The target was a putative quinol monooxygenase from Devosia.

Target sequence: MIYVIATVRIRPDALEAYAGIAHPAVAAARGEPGCIRFDLGASLTDPQVLIFIQQWETREAFYAHFDAPHTAAFREAIKPLVTDATVEIVHPDRVEVL

Starting antibody Fv, numbered sequentially along each chain: VH: QVQLVQSGAEVKKPGSSVKVSCKASGGRLFMSSISWVRQAPGQGLEWMGWIKAMFGIPNYAQKFQGRVIITADESSNTAYMELNSLKSEDTAVYYCAKVKRELGDPGDRRFDSWFAIWGQGTMVTVSS VL: DIVLTQTPLSLPVSLGDQASISCRSSQSLLDKKGNNYVHWYLQKPGQSPKLLIYKTSNRFSGVPDRFSGSGSGTDFTLKISRVEAEDLGVYFCSQYSPKKPFTFGAGTKLELK

This is the structural model for those sequences.
Amino acid sequence: MIYVIATVRIRPDALEAYAGIAHPAVAAARGEPGCIRFDLGASLTDPQVLIFIQQWETREAFYAHFDAPHTAAFREAIKPLVTDATVEIVHPDRVEVL
Amino acid sequence: QVQLVQSGAEVKKPGSSVKVSCKASGGRLFMSSISWVRQAPGQGLEWMGWIKAMFGIPNYAQKFQGRVIITADESSNTAYMELNSLKSEDTAVYYCAKVKRELGDPGDRRFDSWFAIWGQGTMVTVSS
Amino acid sequence: DIVLTQTPLSLPVSLGDQASISCRSSQSLLDKKGNNYVHWYLQKPGQSPKLLIYKTSNRFSGVPDRFSGSGSGTDFTLKISRVEAEDLGVYFCSQYSPKKPFTFGAGTKLELK
């Protein structure tokens, strides 16, 4: 099990356009084999920052997500809106729940 | 393991352009950042720029701004570096390199970056 | 831009010698937590550069333990405890700082006397 955290910086005033493209992409990702969690949030303190929090059963399942046709379409559609992005793959030792 | 294979040597005239390819195998290029570094004969290494292939986001060294174009093509698993308005001082071996990026300290959120895997190099000769 | 100054530029040795290569940065590479981000590459004759040491002191996979890196702030050192023939070539230090270009030292040629 891995976590994947993507931090995306968008152009000023691009949030509505990004959200419109992202809604169906998030729904599709949640149905993919090995997807445990796929959430997208907007930063309340920086309107140009979006955060994906994902959990995948395996690193291979996450890589297969990138091969999916809807993910490729998503990447193409958001390119004009994105000015920077970082994707972190986290290998937890364990997950504690309070 | 990822391997990087570059296009062959080229001889160019001043004022022309060159486009060097860097094909990845054993891994997906679009999951990587790819740097371009050059080395003039008998000289050291000079960073030209990189691309976050996943997002198509290039970053160029100021010296090469306006002359270099770095791109990535997902379908062919290949990165490209195009250098325009060639001069004799652009004669060099051009390397692509896969960038490894990691958080330094999780509490610091500072990323470190280094060149883990290098292509074999492409000699570009600019002569009249 | 951050300038890295390597000394010496040429280091003649006999096999079995200890070798020491210095890399000095024009400004501190120390982060807020006291970490330093200097990397070392070896370029053997006719080859592309290969990663040797990352994050100042970590040996890359397959790098012999006769190689060691150290340093902090502005002063960094690569040491080879016993030089072997396969160690000959040009050594480069490099740095990355956020929002600044990657830079390299000019290189140190390790060569036989």

All structures and binding outcomes here were computed, and none was measured.

The first variant combined VH Met31Tyr in CDR-H1 with VH Ile57Tyr in CDR-H2, and predicted binding was reduced. Met31 had rested against the target's Phe62, Tyr63 and Phe66; tyrosine gave up Phe62 but hydrogen-bonded to Asp67. Ile57 had packed on target Asp84, whereas Tyr57 also reached Val82 and Thr83 and hydrogen-bonded to the backbone of Lys79 and Val82. VH Lys52 gained a hydrogen bond to target Thr86 as well. The richer contacts did not explain the loss, and the starting design remained the running best.

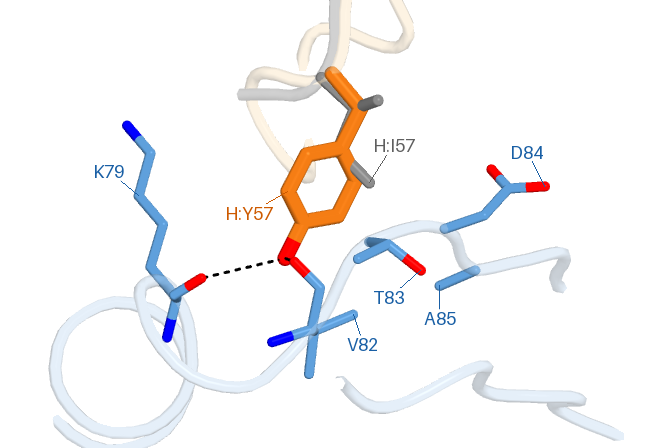
VH Ile57Tyr beside target Lys79 and Val82 to Ala85, with the old side chain gray, the new one orange and the target's residues blue. Each close-up shows one of several predicted models, with close polar atoms joined by dashes; the text follows the consensus of the predictions, so the two can differ.

VH Met31Pro, together with VH Phe111Tyr in CDR-H3, was predicted to boost binding. Proline let go of target Phe62 but kept Tyr63 and Phe66, where its compact, nonpolar ring plausibly suited the aromatic face of the helix. Tyr111 packed on Thr86 and Glu88 of a target strand, as phenylalanine had, and added a hydrogen bond to Glu88. A hydroxyl is a natural partner for a carboxylate, though either mutation could have supplied the gain. Both were carried forward in the new running best.

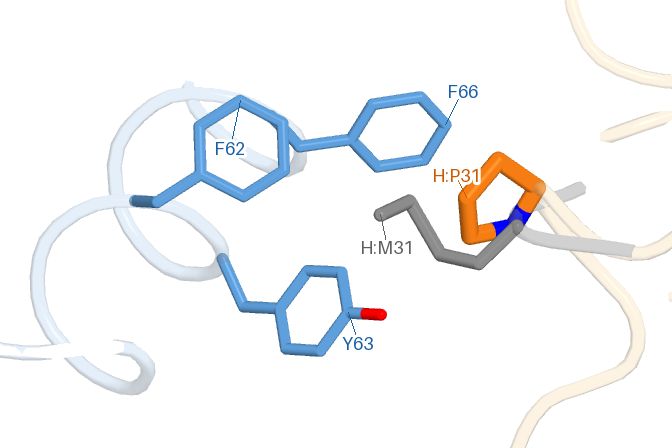
VH Met31Pro near target Phe62, Tyr63 and Phe66.

Pairing VH Arg28Ile in CDR-H1 with VH Tyr111Asn had a strongly negative predicted effect. Arg28 had lain against target Tyr63 and formed a salt bridge with Asp67; isoleucine merely packed on Asp67. Asn111 only grazed target Thr86 and lost Glu88. Elsewhere, VH Phe55 left target Ile78 and VH Met54 met Arg75. Removing polar partners from both acidic residues probably accounted for much of the drop.

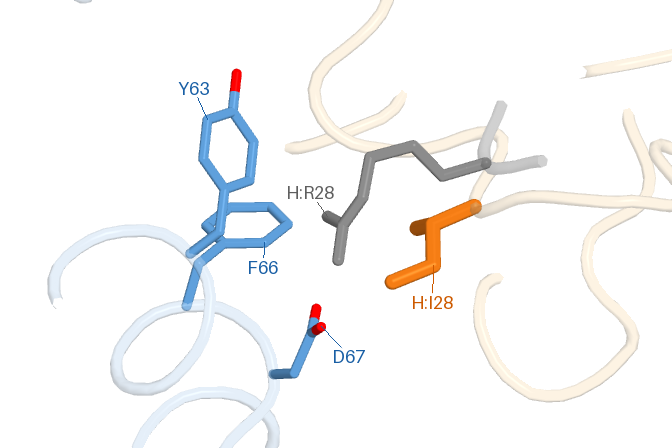
VH Arg28Ile near target Tyr63, Phe66 and Asp67.

The more conservative VH Arg28Lys and VH Tyr111His were disfavored by the calculation. Lysine preserved the salt bridge to target Asp67, and histidine the hydrogen bond to Glu88. However, Lys28 no longer lay against Tyr63, His111 lost tyrosine's packing on Thr86 and Glu88, and VH Phe55 again left Ile78. This suggested that the broad, flat surfaces of arginine and tyrosine mattered alongside their polar bonds.

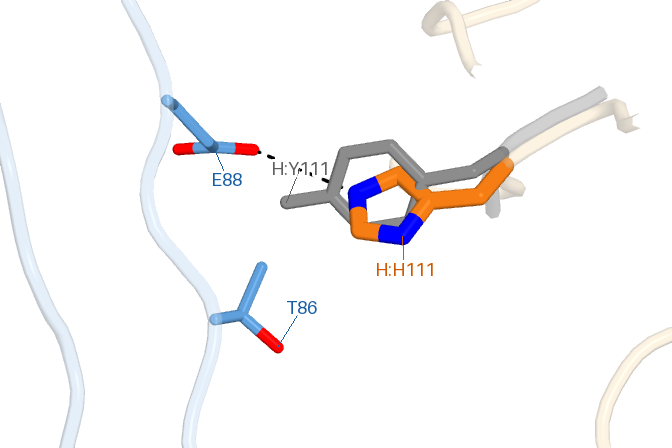
VH Tyr111His near target Thr86 and Glu88.

With VH Arg28Lys and VH Tyr111Ile, predicted binding was reduced. This time lysine packed on target Asp67 without a salt bridge, so it seemed a less dependable partner than arginine. Isoleucine, shorter than tyrosine and lacking a hydroxyl, made no lasting contact with the target. A hydrophobic side chain alone was apparently not enough to engage Thr86 and Glu88.

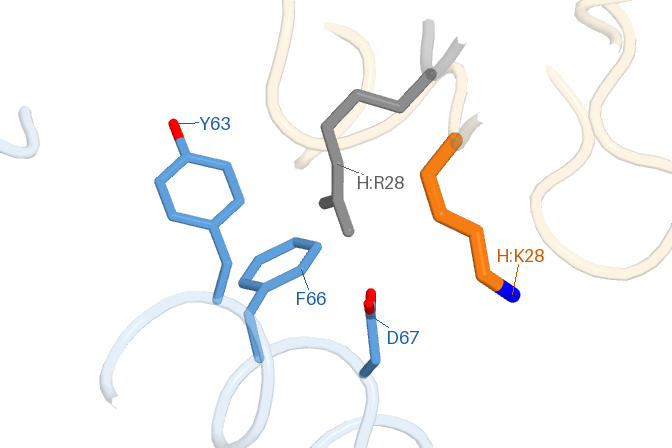
VH Arg28Lys near target Tyr63, Phe66 and Asp67.

VH Arg28Glu, with VH Phe55Asn in CDR-H2, was predicted to diminish binding sharply. Glutamate still packed on target Tyr63 but put a negative charge next to Asp67. Phe55 had covered the nonpolar Ile78 and Ala85, whereas asparagine only brushed Lys79, Asp84 and Ala85. VH Met54 picked up Ala85, and VH Ile57 lost Asp84. Charge repulsion and lost hydrophobic packing were both likely contributors.

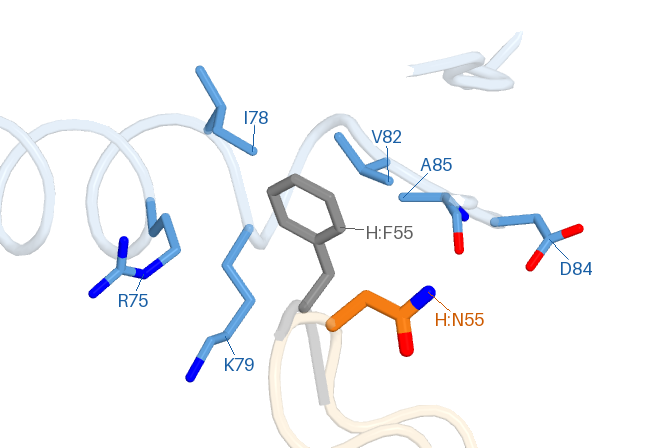
VH Phe55Asn among target residues including Ile78, Lys79, Asp84 and Ala85.

The variant carrying VH Pro31Val and, in CDR-H2, VH Gly56Trp was inferior by the score. Valine kept target Tyr63 but lost Phe66. Gly56 had been in marginal contact with target Lys79, and tryptophan found no stable partner despite its size. The missing aromatic contact may have mattered, as may the loss of glycine's backbone freedom in the loop.

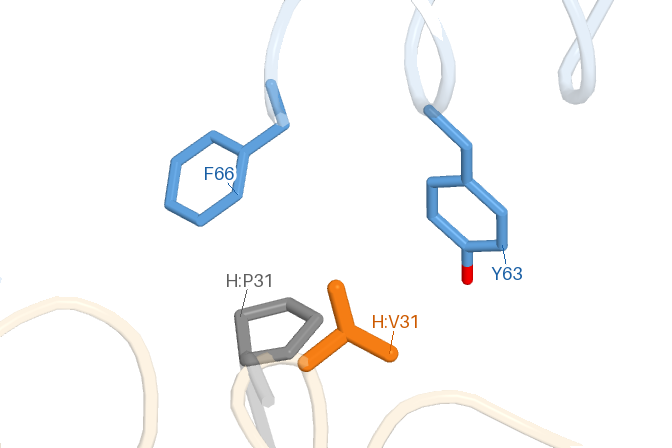
VH Pro31Val near target Tyr63 and Phe66.

For VH Pro31Asn with VH Phe55Leu, the predicted effect was negative. Asparagine, like valine, held only target Tyr63. Leucine packed on Asp84 and Ala85 but did not reach Ile78. Nearby residues changed partners too: VH Phe30 lost Phe66, VH Ile57 lost Asp84, and VH Arg28 shifted its packing from Tyr63 to Asp67. The pair seemed to loosen the fit of both loops, particularly around the target's Phe66.

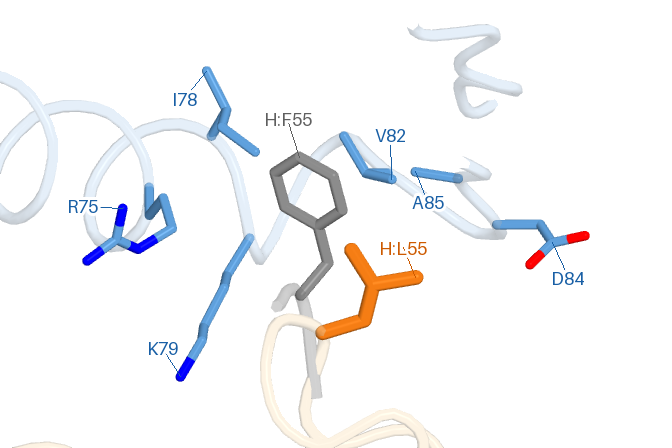
VH Phe55Leu among target residues including Ile78, Asp84 and Ala85.

VH Ser113Ala in CDR-H3 and VL Gly34Ala in CDR-L1 left predicted binding essentially unchanged. Neither position held a steady contact with the target before or after, which may explain why these small substitutions were tolerated. VH Met54 gained target Arg75 while VH Phe55 lost Ile78, so that exchange need not be costly. The mutations were not kept.

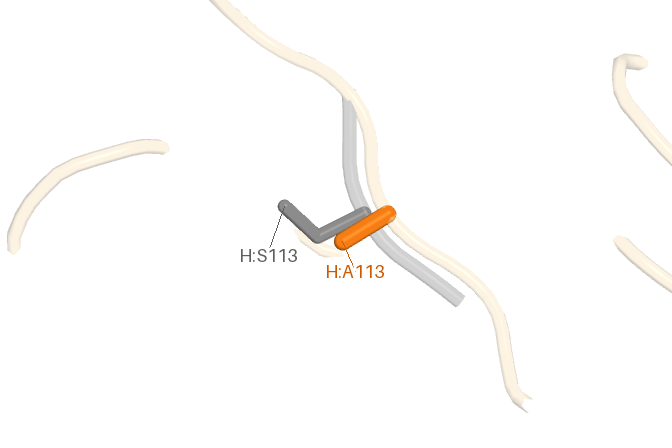
VH Ser113Ala, with no target residue close enough to be drawn.

VH Pro106Gly in CDR-H3 and VL Asn36Ser in CDR-L1 were favored by the calculation. Neither the old nor the new residues made lasting contact with the target, so the contacts offered no explanation. Replacing rigid proline with flexible glycine might have helped CDR-H3 present Arg109 and Tyr111, but that was conjecture, and the VL mutation could equally have contributed. This variant became the running best, now carrying VH Pro31, Gly106 and Tyr111 and VL Ser36.

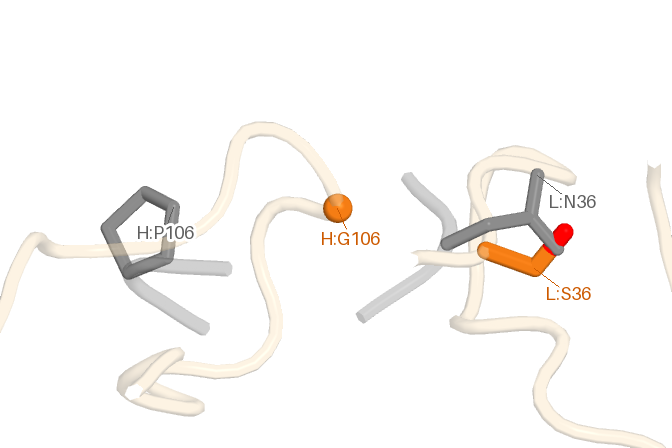
VH Pro106Gly and VL Asn36Ser, with the old binder laid onto the new pose and no target residue close enough to be drawn.

Predicted binding was reduced by VH Ile57Val together with VH Asp108Ile in CDR-H3. The shorter valine packed on target Thr83 in place of Asp84. Position 108 did not engage the target as either residue, yet its neighbor VH Arg109 lost its salt bridge to target Glu88. One possible reading was that Asp108 helped hold the loop in shape, although the change at position 57 could also have shifted the fit.

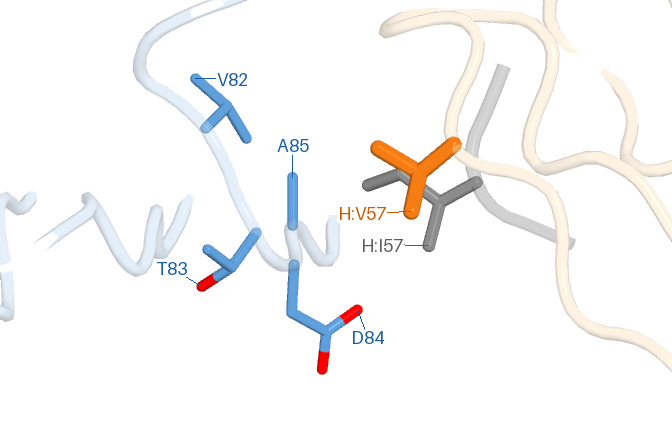
VH Ile57Val near target Val82, Thr83, Asp84 and Ala85.

In CDR-H3, VH Arg109Lys and VH Tyr111Phe were heavily disfavored by the calculation. Lysine had the same charge as arginine but lost the salt bridge to target Glu88 and found no other steady partner. Phenylalanine retained Thr86 while losing both the packing and the hydrogen bond at Glu88. These seemingly mild mutations thus left Glu88 without either partner, suggesting that it was an important anchor.

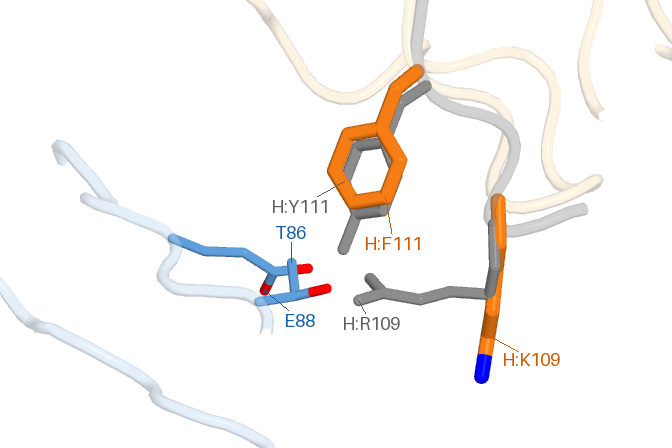
VH Tyr111Phe and VH Arg109Lys near target Thr86 and Glu88.

VH Arg28Leu with VH Ile57His was predicted to diminish binding. Leucine packed on target Asp67 but could not form a salt bridge, and it left Tyr63. Histidine moved from target Asp84 to Thr83, packing there and hydrogen-bonding to the backbone, while VH Met54 traded Val87 for Arg75. The new hydrogen bond apparently did not make up for what was lost.

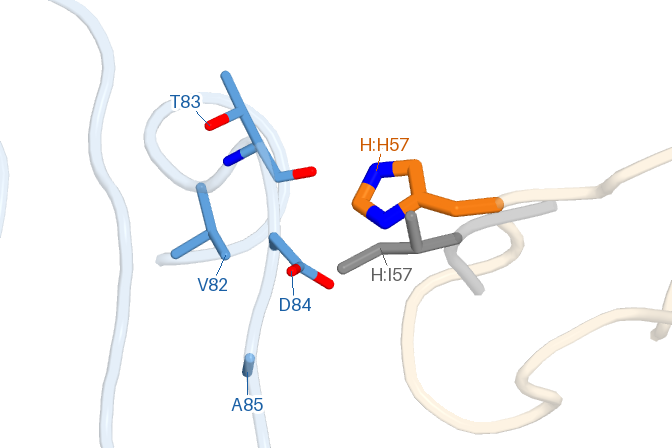
VH Ile57His near target Val82, Thr83, Asp84 and Ala85.

The calculation had no clear preference for or against VH Phe30Val in CDR-H1 with VL Asp31Tyr in CDR-L1. Valine kept phenylalanine's contact with target Phe66 and added Arg75, suggesting that a smaller hydrophobic residue could serve there. VL position 31 had no steady target contact in either form. VH Phe55 gained target Val87, while VH Lys100 came near the similarly charged target Arg59. The running best stayed as it was.

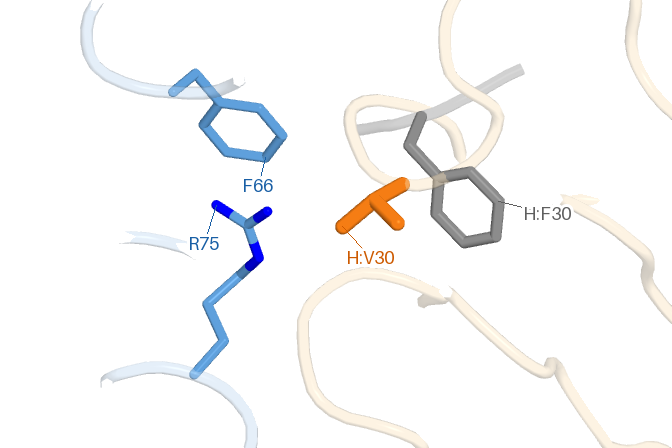
VH Phe30Val near target Phe66 and Arg75.

VH Arg28Trp and VH Pro31Gln gave a design that was inferior by the score. Tryptophan packed on target Asp67 and hydrogen-bonded to it, but lacked arginine's salt bridge and its contact with Tyr63. Glutamine kept Tyr63 and Phe66 and also hydrogen-bonded to Asp67, and VH Phe55 moved from Ile78 to Val87. Neutral donors seemed a poor replacement for a charged partner, though losing proline's rigidity may also have counted.

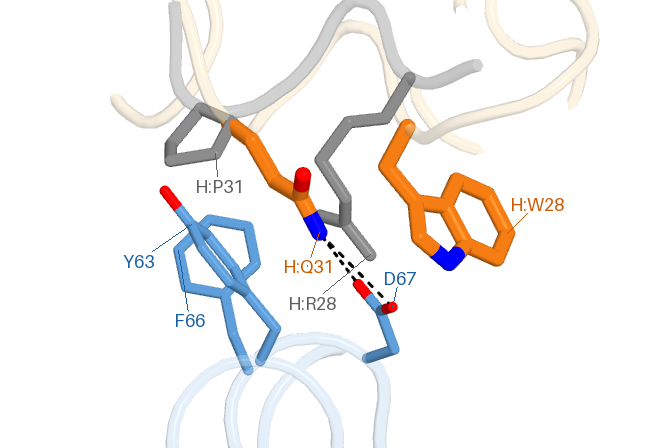
VH Pro31Gln and VH Arg28Trp near target Tyr63, Phe66 and Asp67.

With VH Met54Leu and VH Ile57His, both in CDR-H2, predicted binding was about the same, and neither was kept. Met54 had packed on target Phe66 and Val87; leucine only skimmed these, Arg75 and Ala85. His57 left Asp84 and scarcely reached Thr83. Perhaps in compensation, VH Lys52 gained a hydrogen bond to Thr86, VH Phe55 met Lys79, and VH Glu74 no longer sat close to the acidic target Glu76. Since histidine was tolerated here, Arg28Leu looked the likelier cause of the earlier loss with Ile57His.

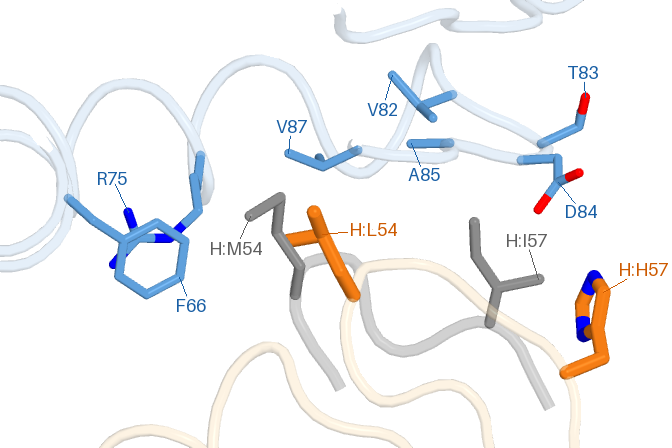
VH Met54Leu and VH Ile57His among target residues including Phe66, Thr83, Asp84 and Val87.

Combining VH Arg28Leu with VH Arg109Asn greatly reduced predicted binding. Leucine again lost target Tyr63 and the salt bridge to Asp67, on which it simply packed. The short, neutral Asn109 lost the bridge to Glu88 and made no stable contact. VH Met54 gained target Arg75, probably little recompense for giving up charge pairing on both the helix and the strand.

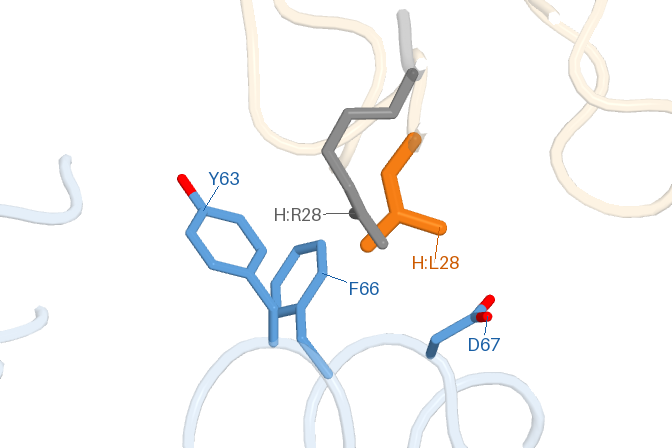
VH Arg28Leu near target Tyr63, Phe66 and Asp67.

The best design overall carried VH Met31Pro, Pro106Gly and Phe111Tyr and VL Asn36Ser. Its predicted binding was much improved over the start, with moderate confidence in the modelled interface.

Final sequence: VH: QVQLVQSGAEVKKPGSSVKVSCKASGGRLFPSSISWVRQAPGQGLEWMGWIKAMFGIPNYAQKFQGRVIITADESSNTAYMELNSLKSEDTAVYYCAKVKRELGDGGDRRYDSWFAIWGQGTMVTVSS VL: DIVLTQTPLSLPVSLGDQASISCRSSQSLLDKKGNSYVHWYLQKPGQSPKLLIYKTSNRFSGVPDRFSGSGSGTDFTLKISRVEAEDLGVYFCSQYSPKKPFTFGAGTKLELK

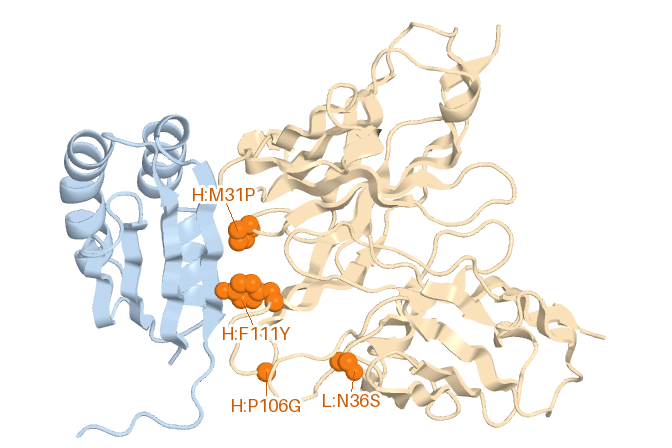
The whole final complex, with the target pale blue, the binder pale orange and the side chains that differ from the start as orange spheres.

The predictions favored a VH-led interface anchored on acidic target residues. They preferred arginine at VH 28, paired with Asp67 and lying against Tyr63, and arginine at VH 109 with tyrosine at VH 111, both engaging Glu88. Between these anchors they favored nonpolar packing: compact proline at VH 31 against Tyr63 and Phe66, phenylalanine at VH 55 over Ile78 and Ala85, and hydrophobic residues at VH 30 and 54 near Phe66, where valine and leucine respectively appeared tolerable. VH Ile57 packed on Asp84, and no replacement brought a predicted gain. VH Lys52, bound to Asp84 and the Ala85 backbone, and framework VH Glu74, paired with Arg75, completed the interface but were never varied. Away from the contacts, VH Gly106 and VL Ser36 were favored as a pair.

The predictions argued against a negative charge beside target Asp67, lysine or neutral residues in place of the anchoring arginines, smaller side chains at VH 55 or 111, and trading good packing for extra hydrogen bonds. Because mutations always came in pairs, these preferences were inferred from patterns across variants, the clearest being that every variant that removed a partner of target Glu88 had reduced predicted binding.